The target was cell division protein DivIVA from Aneurinibacillus.

Target sequence: MSKKYFTVAEANQLLPMIREEIAALQQIRNEFRQKYLELTTYKKRHVQQAALDTQEEYIFKLESSMEFLEIQAKMHVNNIRNQGAQLKEIEPGLVDFPTIINGEEALLCWREGEEKITHYHGLYDGFAGRKKLE

Starting nanobody (VHH), numbered sequentially along the chain: EVQLLESGGGEVQPGGSLRLSCAASGFTISSFSMSWYRQAPGKQREWVSVIGIHGITGYAESVKGRFTISRDNAKNTLYLQMSSLRAEDTAVYYCTSEKSILQYRLDDQDYWGQGTLVTVKP

All structures and outcomes were computed rather than measured, with each mutant judged on its predicted interface and not in an assay.

## Mutant 1: I56K

The CDR2 substitution I56K was predicted to diminish binding. Isoleucine had rested against S64, E67, F68 and I71 on a target helix. Lysine kept the first three contacts and the backbone hydrogen bond to E67 but lost I71, while binder H54 gained target F60. A charged side chain probably suited this partly hydrophobic patch poorly. The starting design remained the parent sequence.

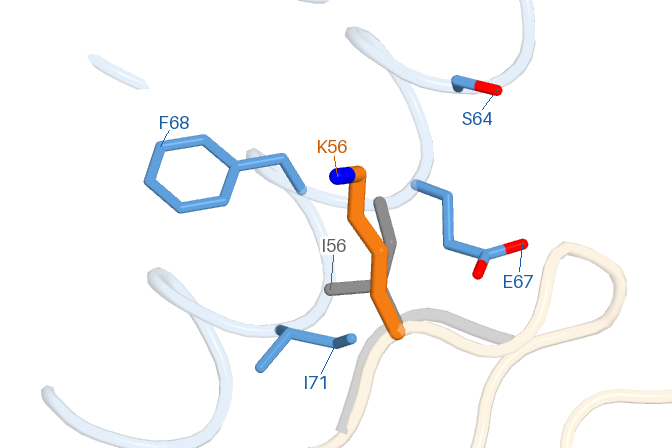
I56K beside target S64, E67, F68 and I71, with the old side chain in gray, the new one in orange and target residues in blue. The close-ups each come from a single predicted structure, whose polar contacts are dashed; only those that persist from model to model count as bonds in the text.

## Mutant 2: Y59W

Y59W, also in CDR2, was predicted to boost binding. Tyrosine had made no stable target contact, and tryptophan only grazed target M75. Elsewhere, binder H54 gained packing with target F60 and a hydrogen bond to E67, binder S100 gained packing with target E70, and binder L106 lost target I90. The benefit may have come from the larger ring or from these surrounding adjustments. This mutant became the parent sequence.

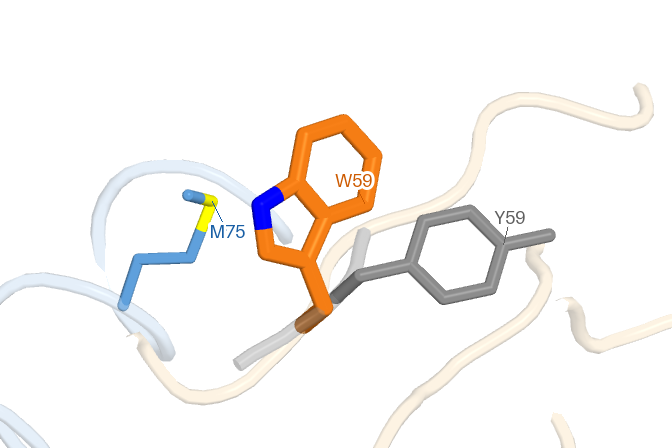
Y59W shown with target M75.

## Mutant 3: G52V

G52V left predicted binding essentially unchanged and was not retained. Valine packed against target E67 and I71, which the CDR2 glycine had only brushed, and binder L106 regained target I90. However, binder V50 lost target I71, and binder I53 and G55 lost their backbone hydrogen bonds to E67. The gains and losses apparently offset each other.

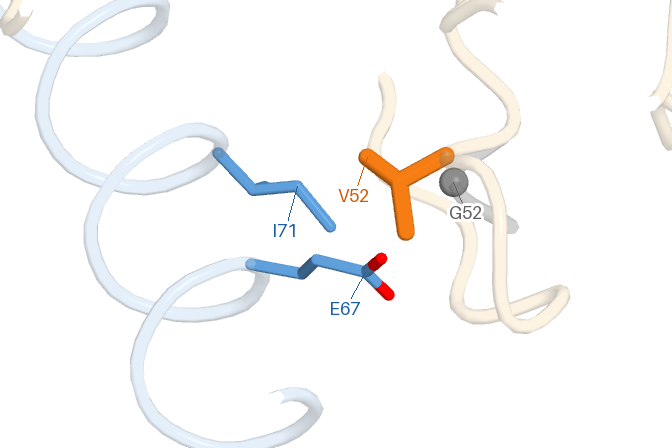
G52V beside target E67 and I71.

## Mutant 4: I56V

Predicted binding diminished with I56V, so isoleucine stayed. Valine, one carbon smaller, preserved the backbone hydrogen bond to target E67 and the packing with E67, F68 and I71, but no longer reached S64. Together with the lysine result, this suggested that the position needed size as well as hydrophobicity.

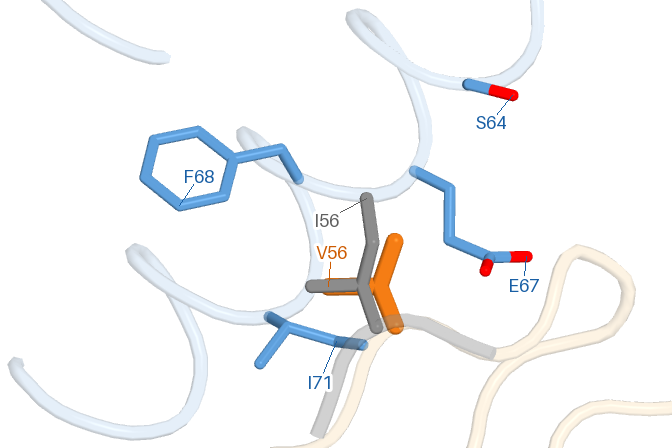
I56V with target S64, E67, F68 and I71.

## Mutant 5: G52R

G52R was predicted to diminish binding sharply and was discarded. The mutant could not be placed on the target with confidence, so its contacts could not be interpreted. Glycine had lain close to target E67 and I71, and a space that tolerated valine may have been unable to accommodate a long, charged arginine, despite the acidic residue nearby.

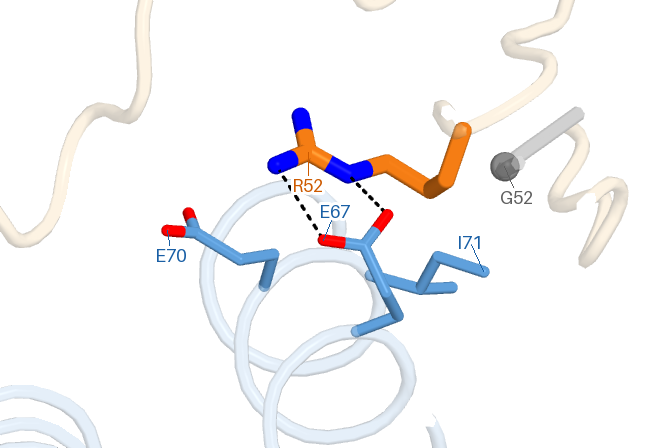
G52R shown with target E67, E70 and I71.

## Mutant 6: G58R

With G58R, predicted binding was greatly diminished, and the parent sequence was kept. This CDR2 glycine had made only glancing contact with target I71 and M75, and the mutant gave no reliable bound structure. Crowding a bulky, charged group against those hydrophobic side chains was a plausible cause.

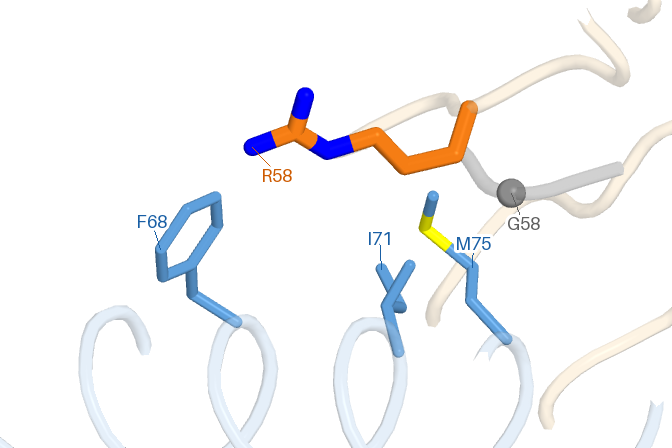
G58R beside target F68, I71 and M75.

## Mutant 7: E98D

The CDR3 substitution E98D was predicted to be neutral. Aspartate formed a salt bridge with target K74 just as glutamate had, suggesting that the pairing tolerated a shorter side chain when the negative charge was preserved. The parent sequence kept glutamate.

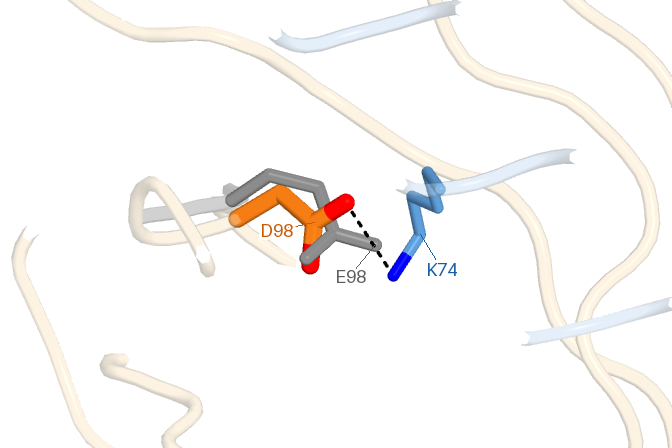
E98D with target K74.

## Mutant 8: V50W

V50W diminished predicted binding and was not carried forward. The CDR2 valine had contacted target I71, and tryptophan reached E70 as well. Binder I101 gained a backbone hydrogen bond to target R29, and binder L106 gained target E89 and I90. Against this, binder W47 lost target M75, binder G55 lost its backbone hydrogen bond to target E67, and binder S100 stopped packing against E70. The large ring may have displaced neighbors from more useful contacts.

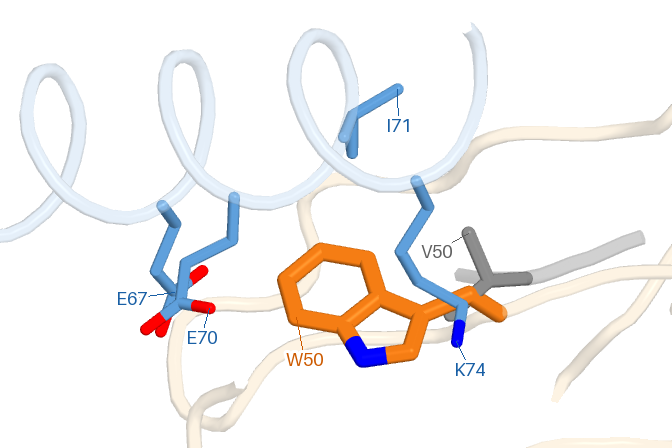
V50W shown with target E67, E70, I71 and K74.

## Mutant 9: G58A

G58A was predicted to diminish binding, so glycine was retained. Like glycine, alanine merely skimmed target I71 and M75. Binder V50 and E98 gained packing with target K74, as did binder L106 with target E89, but a salt bridge between binder D107 and target R81 disappeared. Since both alanine and arginine were unfavorable, this position probably depended on the small size or backbone freedom of glycine.

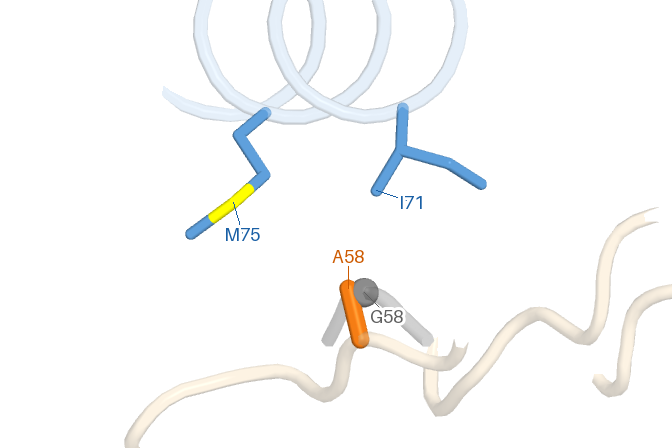
G58A beside target I71 and M75.

## Mutant 10: I101L

I101L, in CDR3, had no appreciable effect on predicted binding and was not adopted. Isoleucine had lain against target A73 and V77, whereas leucine met K74 and V77, and binder S100 lost its packing with target E70. Either hydrophobic isomer appeared able to cover this stretch of helix.

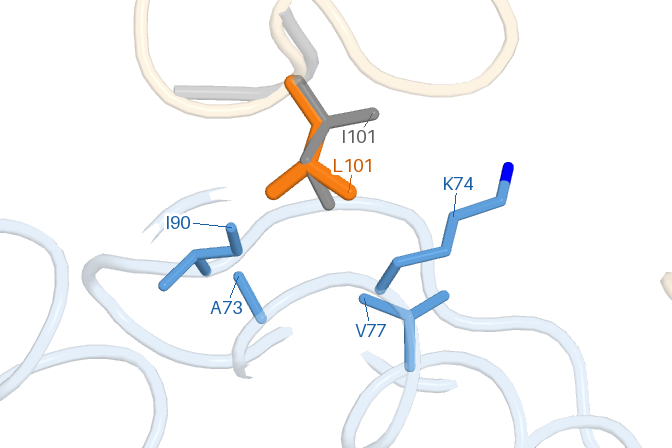
I101L with target A73, K74, V77 and I90.

## Mutant 11: H54A

Modelled binding was diminished by H54A. The CDR2 histidine had packed against target F60, E63 and E67 and made both side-chain and backbone hydrogen bonds to E67. Alanine kept only the backbone bond, while binder I101 traded target V77 for K74. Losing a ring that supplied both packing and a polar partner probably explained the decline, and histidine stayed in the parent sequence.

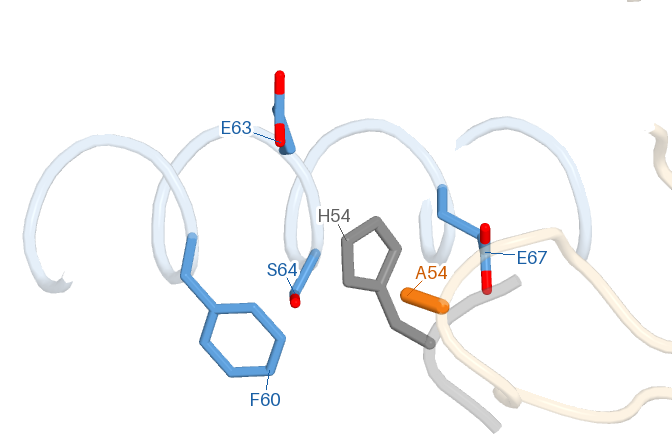
H54A shown with target F60, E63, S64 and E67.

## Mutant 12: I56F

I56F was predicted neither to boost nor to diminish binding, and isoleucine was kept. Phenylalanine maintained packing with target S64, E67 and F68 and the backbone hydrogen bond to E67, but lost I71. Lysine had lost the same contact and fared worse, so a large hydrophobic side chain seemed to matter more than contact with I71 itself.

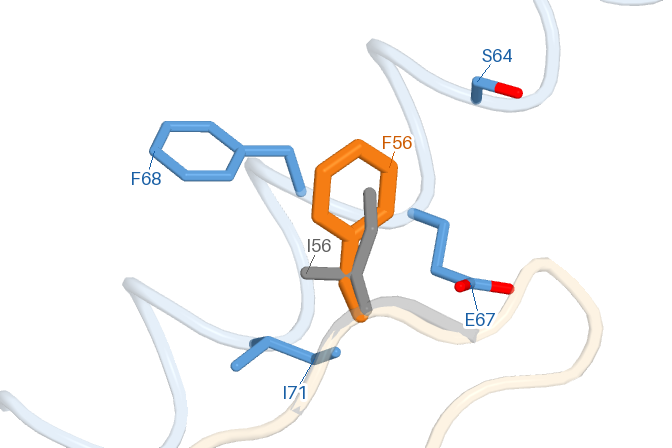
I56F beside target S64, E67, F68 and I71.

## Mutant 13: L102H

Predicted binding stayed about level with L102H, which was not retained. The CDR3 leucine had nestled among target I28, R29, F32, L69, E70 and A73, whereas histidine engaged only E70, through packing and a hydrogen bond. The nanobody also shifted: its W59 settled against target M75, its I101 exchanged target A73 for E70 and I71, and its S100 lost hold of E70. The new arrangement may have compensated for the lost hydrophobic packing.

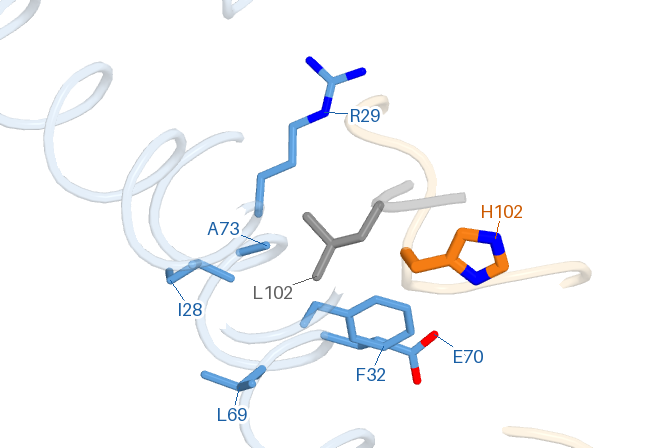
L102H with target I28, R29, F32, L69, E70 and A73.

## Mutant 14: R105P

R105P was predicted to boost binding and joined Y59W in the parent sequence. Although this CDR3 arginine had formed a salt bridge with target E89 in the starting design, it had no persistent target contact in the Y59W background. Neither did proline, so the contacts did not explain the gain. Proline restricts backbone rotation and may have steadied the loop.

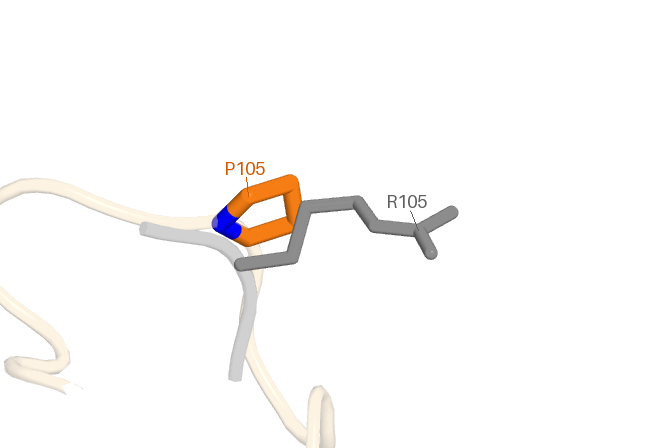
R105P, with no target residue near enough to be drawn.

## Mutant 15: G55R

G55R boosted predicted binding and was added to the parent sequence. Glycine and arginine both made a backbone hydrogen bond from CDR2 to target E67, and no new contact accounted for the improvement. A positive charge might have complemented the acidic surface around target E63 and E67, although no salt bridge appeared.

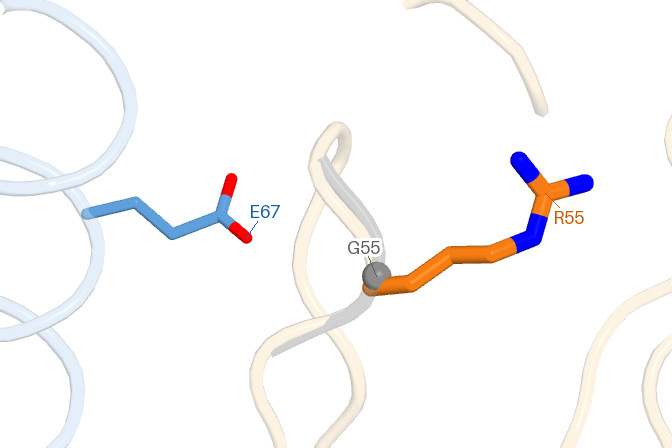
G55R shown with target E67.

## Mutant 16: F32Y

F32Y, in the binder's CDR1, made little difference to predicted binding and was not kept. Neither aromatic residue engaged the target consistently, so the added hydroxyl had no evident partner there. Binder Q103 lost a hydrogen bond to target E70 without noticeable cost.

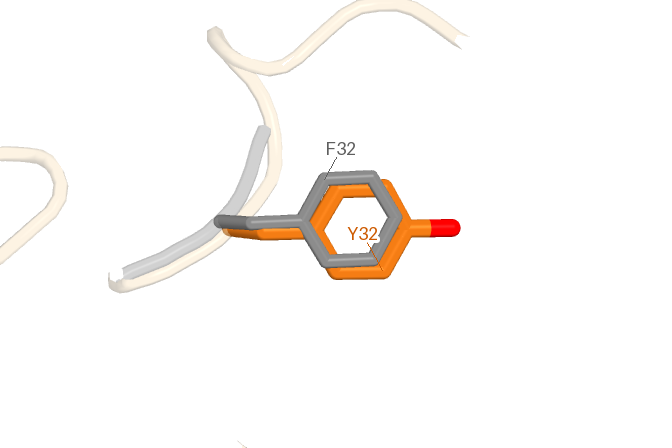
Binder F32Y, with no target residue close enough to show.

## Final design and target preferences

The best design combined Y59W+R105P+G55R. Together these substitutions were predicted to boost binding greatly over the starting design, and the interface was modelled with confidence.

Final sequence: EVQLLESGGGEVQPGGSLRLSCAASGFTISSFSMSWYRQAPGKQREWVSVIGIHRITGWAESVKGRFTISRDNAKNTLYLQMSSLRAEDTAVYYCTSEKSILQYPLDDQDYWGQGTLVTVKP

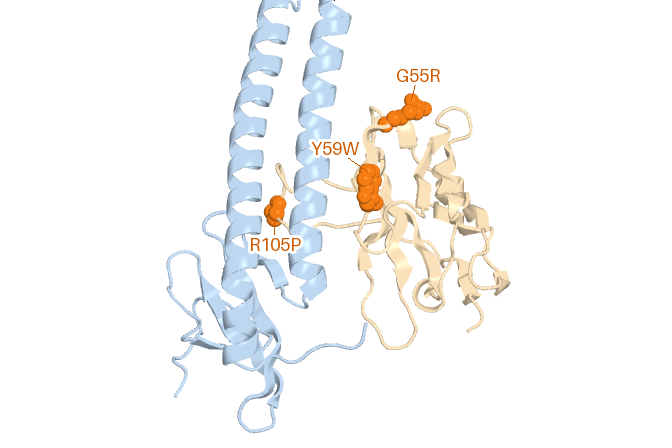
The final complex, with the target in pale blue, the binder in pale orange and the side chains of Y59W+R105P+G55R as orange spheres.

The predictions favored a CDR2 fitted closely to the helical target surface from F60 to M75. Binder residues 53 to 56 made backbone hydrogen bonds to target E67, supported by histidine at 54 and a large hydrophobic residue, isoleucine or phenylalanine, at 56. Valine at 50 and glycine at 58 were preferred, as were tryptophan at 59, arginine at 55 and, in CDR3, proline at 105, although these last three side chains made little or no direct contact.

CDR3 suited the target with either acidic residue at 98, paired with target K74, and isoleucine or leucine at 101, against target V77. Binder L102 filled a largely hydrophobic site, though histidine was tolerated with a shift in pose. Framework Y37 and W47 also engaged target K74, and binder L106 met target L87 and I90, but these positions were not varied.

The predictions disfavored arginine at binder positions 52 and 58 most strongly. They also argued against alanine at 54 or 58, tryptophan at 50, and lysine or the shorter valine at 56.